# Nanobody variants against ribosome maturation factor RimM

Target, RimM from Corynebacterium: MTSDVELLIGRVVKAHGIRGEVAVDITTDEPDIRFAIGEVLTGKQAGKQHQLTIAKARAHQGRLLITFKEISDRNAAESLRGTQFFAPPLEDDEDDDGFYDHELEGLHVIHNGADIGTVTEITHGPAGTLLTVTLNSGKEAMIPFVHAIVPDVDLDAGQLTITPPDGLLEL

Starting nanobody, numbered sequentially along the chain: QLQLVESGGGLVQAGGSLRLSCTASGSTDAAGWFRQGPGKEREFVASISWGGSITYYVDSVKGRFTISRDNAKNTLYLQMNSLKSEDTAVYYCAALTIRGDEATLHWGKGTRVTVSS

The two are predicted to dock like this:
């Protein structure tokens, strides 16, 4: 599929430290995929275009700290300030799961016959899909979207049922 | 069966720092730290996504503790700075594995952190 649509997935805020790390604000639901080690990002900055390869990435104070193979010191990292990273839409994952992310968002989560919260975010990783459930207590839980944990999804009733192992809801 | 081994606990003065490590015998998905203080129930401390891009913290440790992971070493870390006496607890590593249609939450045996005033 040829598409002119590119999604903003992040933005360089500043250099971090002296070894060429940059602090990046995340604007994607899929940061583990988009900023995986080895991924080549297309960055646009004031009419320039960069191709930057992720060497390291780690969370820090609400942002990602990223080291690129092409950037080795603070001066080079600082030159990237304001760079916006774009990527095409991810491949459609509906073929394997049978559900779009927007169909799962907002569903009530039923555990042992009781409504314990609502799906508020969908995260896709190499091991599969994780649901973020905001519990009625206000805490967030991460629920693997696999049949052993989520045996039933009822879109008409606006709910899904979970059978989590002990401790999972607190994680 | 997946094994989780915590290390790095010990005695430290208030205001000091410690780094906890948790080494897994294999790859894990989401992972985190819990702690159990004297006479208290076990409580969530921090968690991190498999790729390390998403983290959560209990309010009492925000700004002081940093969770991270190195998937090449199957190791989870908790950097604890500006330690307070109320941080005294046994700290437990927990990690999720997803294998096909099965998901299992694994727990370590814990490492003790004592913060003296």
């Amino acid at each position: 599929m040829t598409s002119d649509v590119e999604l903003l997935i992040g933005r360089v805020v500043k250099a971090h430290g002296i070894r060429g790390e940059v602090a990046v604000d995340i604007t994607t639901d899929e940061p583990d995929i988009r900023f995986a080690i080895g991924e080549v990002l297309t960055g646009k900055q004031a009419g320039k275009q960069h191709q930057l390869t992720i060497a390291k990435a780690r969370a820090h104070q609400g942002r990602l700290l990223i080291t690129f193979k092409e950037i080795s010191d603070r001066n080079a990292a600082e030159s990237l300030r304001g760079t916006q990273f774009f990527a095409p839409p991810l491949e459609d994952d509906e073929d394997d799961d049978g559900f779009y992310d927007h169909e799962l968002e907002g569903l009530h989560v039923i555990h042992n016959g009781a409504d314990i919260g609502t799906v508020t975010e969908i995260t896709h990783g190499p091991a599969g899909t994780l649901l973020t459930v905001t519990l009625n207590s206000g805490k967030e839980a991460m629920i693997p979207f696999v049949h052993a944990i989520v045996p039933d999804v009822d879109l008409d009733a606006g709910q899904l049922t979970i059978t989590p192992p002990d401790g999972l809801l607190e994680l | 069966q997946l094994q989780l081994v915590e290390s790095g606990g010990g005695l430290v003065q208030a205001g000091g720092s410690l780094r906890l490590s948790c080494t897994a015998s294999g790859s894990t998905d989401a992972a985190g730290w819990f702690r159990q203080g004297p006479g208290k129930e076990r409580e969530f401390v921090a968690s991190i996504s498999w790729g390390g891009s998403i983290t959560y913290y209990v309010d009492s440790v925000k700004g002081r503790f940093t969770i991270s992971r190195d998937n090449a070493k199957n190791t989870l870390y908790l950097q604890m700075n500006s330690l307070k006496s109320e941080d005294t607890a046994v700290y437990y590593c927990a990690a999720l594995t997803i294998r096909g249609d099965e998901a299992t939450l694994h727990w370590g045996k814990g490492t003790r952190v004592t913060v003296s005033s």

All structures and outcomes here are computed predictions, with no affinity measurements behind them.

## Gly51Asp

What happens when a glycine in the binder's CDR2 loop becomes aspartate?

Result: Predicted affinity is essentially unchanged, and the starting design remains the parent. The backbone hydrogen bond to target Asp32 disappears, and Asp51 finds no steady partner. The binder shifts, and gains elsewhere, including a backbone hydrogen bond to target Ala148, may offset its losses.

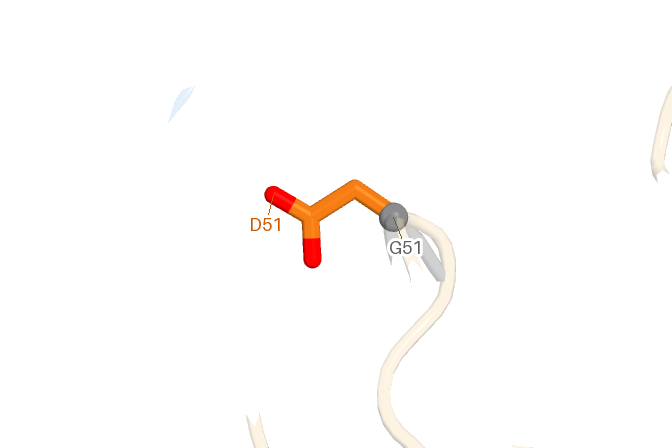
Gly51Asp, with the old binder overlaid on the new pose: the old side chain is gray, the new one orange, and target residues, blue in other close-ups, are too distant to draw. Each close-up shows one of several predicted models, with close polar atoms joined by dashes; only those that persist from model to model count as bonds in the text.

## Ile54Asn

How does polar asparagine compare with isoleucine further along CDR2?

Result: The two perform about equally in silico, so the parent stays. Contact with target Pro31 is lost, as is the hydrogen bond from binder Tyr56 to target Glu140. Neither seems to contribute much in this parent.

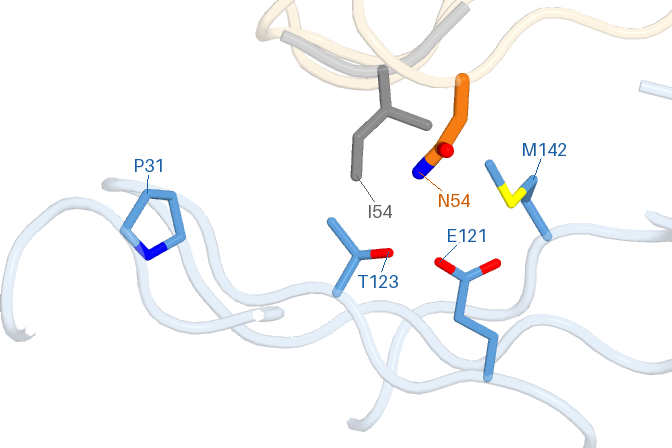
Ile54Asn beside target Pro31, Glu121, Thr123 and Met142.

## Gly51Gln

What does a long, uncharged side chain do at binder position 51?

Result: Predicted affinity holds level, and glycine is kept. Like aspartate, glutamine gives up the backbone hydrogen bond to target Asp32 and makes no lasting contact itself. Together, the two variants suggest that this bond is dispensable.

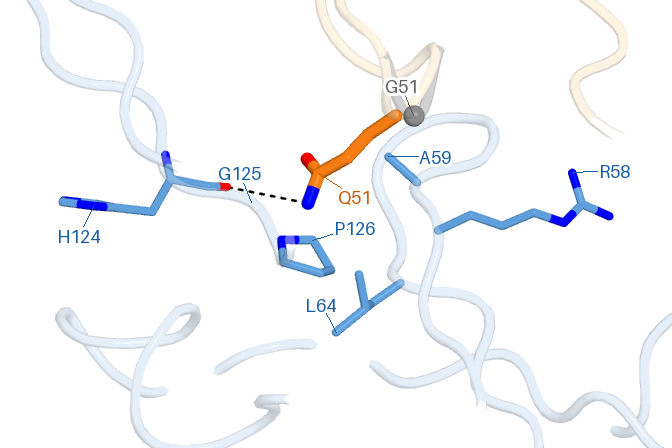
Gly51Gln, with the old binder overlaid on the new pose, near target Arg58, Ala59, His124 and Pro126.

## Gly32Asp

What follows when aspartate replaces the framework glycine just after CDR1?

Result: The variant underperforms the parent by a wide margin in silico and is dropped. Gly32 only grazes target Leu171, and the variant cannot be placed reliably on the target. A charged group may fit poorly beside that leucine, but there is no dependable structure to confirm this.

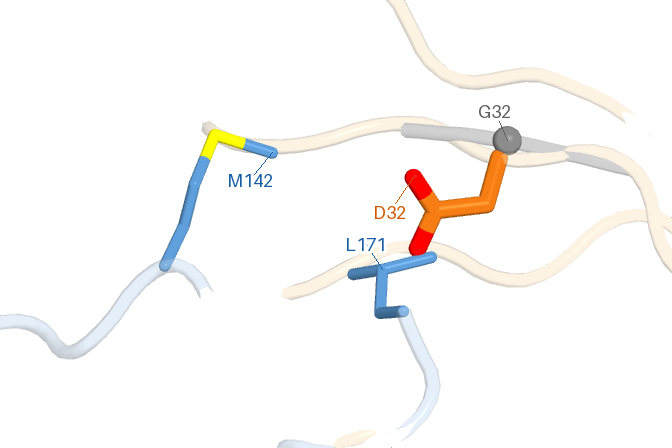
Gly32Asp, overlaid on the parent's pose, with target Met142 and Leu171.

## Trp50Pro

What is the effect of exchanging CDR2's bulky tryptophan for proline?

Result: Predicted affinity rises sharply, and this variant becomes the parent. Trp50 hydrogen-bonds to target Asp32 and lies against Gly125 and Pro126, whereas Pro50 rests on Ala127 in a target loop.

Elsewhere, binder Ile54 now meets target Thr123, binder Phe44 reaches target Lys139, and binder Tyr56 switches its hydrogen bond from target Glu140 to Thr132. The compact, rigid proline may help the binder settle against these strand residues, outweighing losses such as the hydrogen bond to target His147.

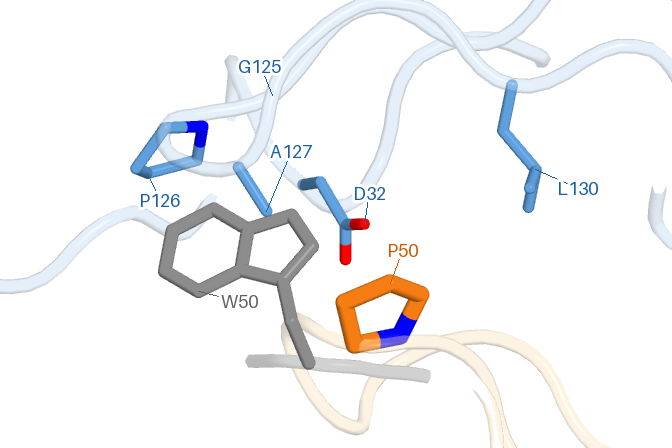
Trp50Pro with target Asp32, Gly125, Pro126, Ala127 and Leu130.

## Ile54Ala

With Pro50 in place, what does shortening binder Ile54 do?

Result: Predicted affinity falls steeply, so isoleucine stays. Alanine loses the contact with target Thr123, and binder Phe44 and Tyr56 lose their packing against target Lys139 and Glu140. Asparagine's neutral showing comes from the Trp50 parent, where Ile54 meets target Pro31 instead, so the isoleucine probably matters more once it lies against the strand.

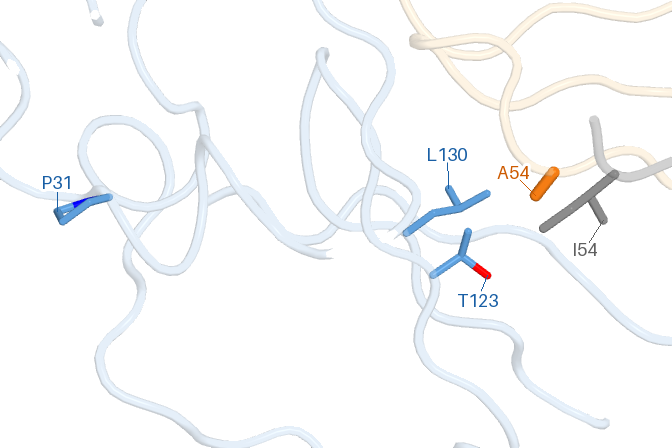
Ile54Ala near target Pro31, Thr123 and Leu130.

## Asp29Ala

How does the binder respond to removing a negative charge from CDR1?

Result: It strongly underperforms in silico, and Asp29 is retained. Aspartate only brushes target Pro144, and alanine only brushes Ala127. Binder Pro50 moves from target Ala127 to Leu130, while CDR3 trades contacts with target Val146 and Pro165 for His147. Direct contacts do not explain so large an effect; aspartate may help shape the binder's loops.

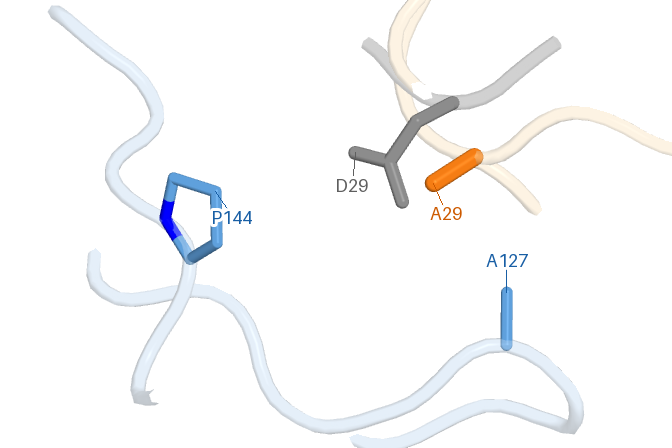
Asp29Ala with target Ala127 and Pro144.

## Ser49Ala

Does the hydroxyl of this CDR2 serine matter?

Result: Predicted affinity hardly moves, and the parent is unchanged. Serine makes glancing contact with target Asp32, Leu130 and Met142, and alanine stays similarly near the latter two. The hydroxyl appears to add little.

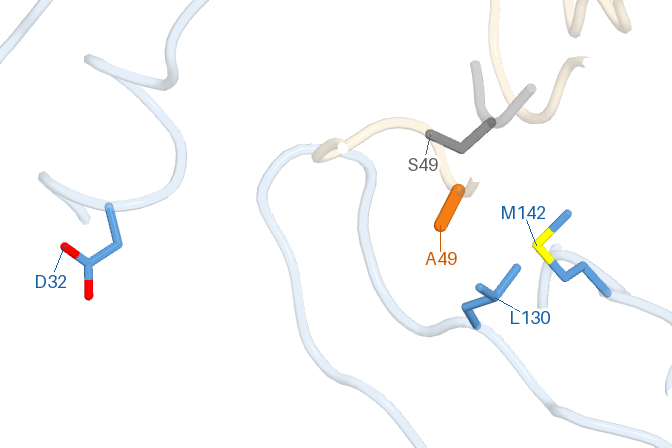
Ser49Ala beside target Asp32, Leu130 and Met142.

## Ser49Tyr

How does an aromatic ring fare at the same position?

Result: A large fall in predicted affinity leaves the parent in place. Tyrosine presses against target Met142, but the binder shifts. Despite new contacts with target Glu170 and Leu171, binder Pro50, Ile54 and Tyr56 lose their respective links to target Ala127, Thr123 and Thr132. The ring is probably too large for the parent's arrangement.

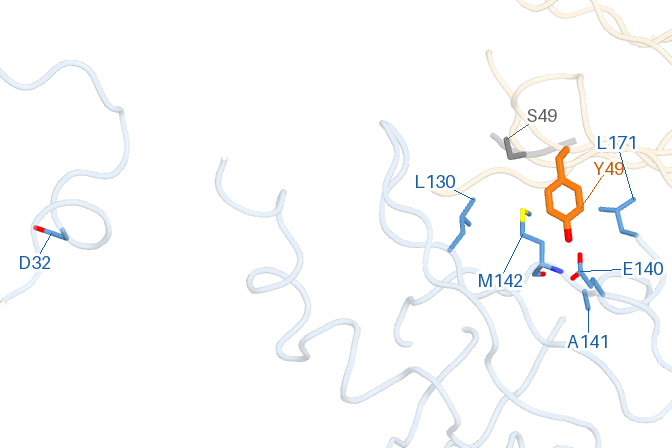
Ser49Tyr among target Asp32, Leu130, Glu140, Met142 and Leu171.

## Ser49Gly

What if binder position 49 has no side chain?

Result: The variant roughly matches the parent in silico and is not carried forward. Like alanine, glycine sits at the edge of contact with target Leu130 and Met142, suggesting that the interface needs no side chain here.

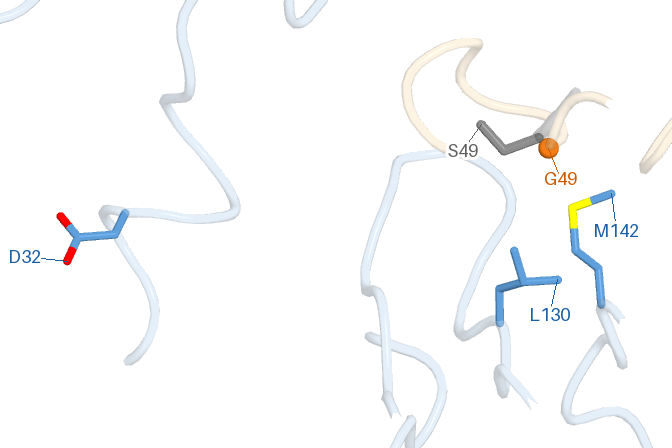
Ser49Gly beside target Asp32, Leu130 and Met142.

## Ser49Lys

What does a long, positively charged replacement do there?

Result: Predicted affinity falls sharply, and serine stays. Lysine forms a salt bridge with target Glu121, hydrogen-bonds to Thr132 and lies along Met142. Yet the binder moves, losing the same Pro50, Ile54 and Tyr56 interactions as with tyrosine. Attractive new contacts apparently cannot repay the cost of bulk at this position.

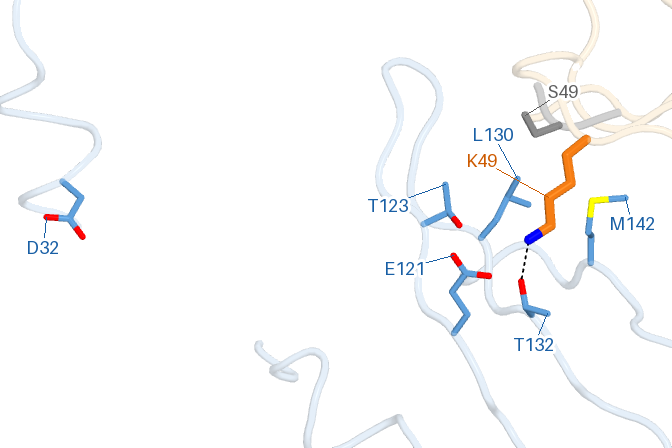
Ser49Lys among target Glu121, Thr123, Leu130, Thr132 and Met142.

## Ala31Trp

What comes of placing tryptophan at the end of CDR1?

Result: In silico, the variant underperforms heavily and is set aside. Tryptophan, like alanine, only skims target Leu171. The binder is displaced, again giving up its links to target Ala127, Thr123 and Thr132, perhaps because accommodating the broad ring disturbs neighbouring CDR2.

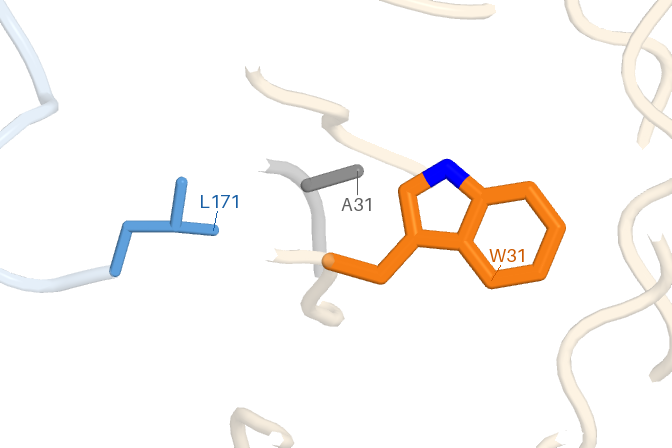
Ala31Trp near target Leu171.

## Ala30Ile

How does branched, nonpolar isoleucine perform one position earlier in CDR1?

Result: It outperforms the parent in silico, and Trp50Pro/Ala30Ile becomes the new parent. Alanine scarcely reaches target Met142 and Leu171, whereas isoleucine nestles among Leu130, Met142, Pro144 and Leu171. Binder Ile54 also gains contact with target Met142. The replacement likely fills spare room over a hydrophobic patch while preserving the existing fit.

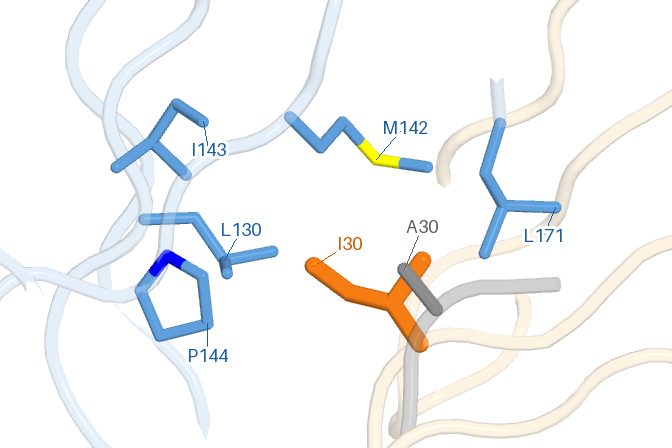
Ala30Ile with target Leu130, Met142, Ile143, Pro144 and Leu171.

## Ile98Trp

What happens when a CDR3 isoleucine becomes tryptophan?

Result: Predicted affinity falls, so Ile98 is kept. Isoleucine lies against target Pro144 and Val146, but tryptophan retains only Val146. Its flat ring seems to match this surface less well than the branched side chain.

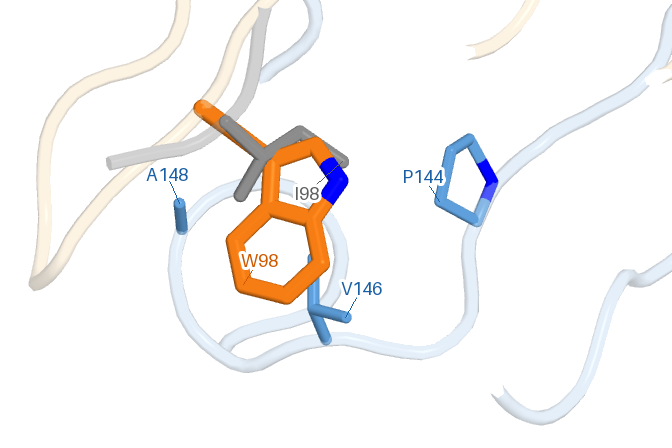
Ile98Trp, with the old binder overlaid on the new pose, near target Pro144, Val146 and Ala148.

## Ala31Met

How does methionine compare with alanine at binder position 31?

Result: There is no appreciable change in predicted affinity, and the parent stands. Both residues make only marginal contact with target Leu171. Flexible methionine can presumably be accommodated where rigid tryptophan cannot, but it adds no packing.

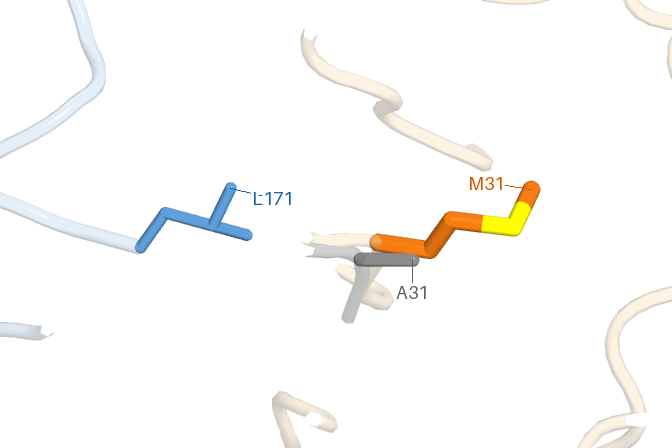
Ala31Met near target Leu171.

## What RimM wants from a binder

The best design overall is Ala30Ile/Trp50Pro, which far outperforms the starting nanobody in silico and has a confidently modelled interface.

Its sequence: QLQLVESGGGLVQAGGSLRLSCTASGSTDIAGWFRQGPGKEREFVASISPGGSITYYVDSVKGRFTISRDNAKNTLYLQMNSLKSEDTAVYYCAALTIRGDEATLHWGKGTRVTVSS

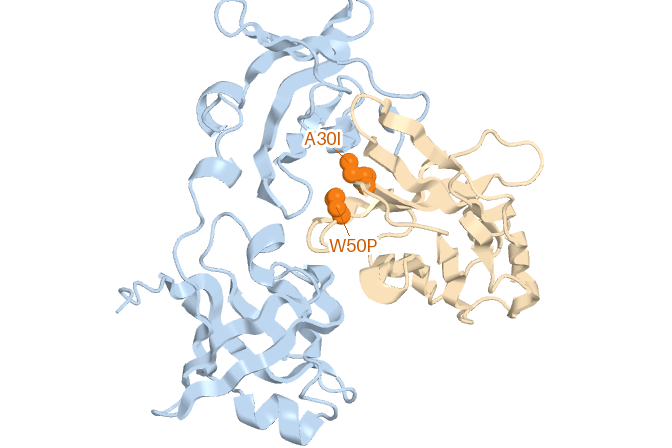
The whole complex, with RimM pale blue, the binder pale orange and the Ala30Ile/Trp50Pro side chains as orange spheres.

The predictions favor close nonpolar packing around target Leu130, Met142, Pro144 and Leu171, supplied by isoleucine at binder position 30. They also favor compact proline at 50 against target Ala127, isoleucine at 54 against Thr123 and Met142, and isoleucine at 98 against Pro144 and Val146.

Binder Tyr56 adds a hydrogen bond to target Thr132. Binder Phe34, Phe44, Ser47, Leu96, Ala103 and Leu105 cover the target's stretch from Pro165 to Leu171. These positions are not varied, so their preferences remain untested.

The predictions favor keeping Asp29 and Gly32, along with a small serine, alanine or glycine at 49. They disfavor tyrosine or lysine at 49, tryptophan at 31 or 98, and alanine at 54 alongside Pro50. Added bulk is expected to help where it fills a hydrophobic gap, and to hurt where it pulls CDR2 away from target Thr123 and Ala127.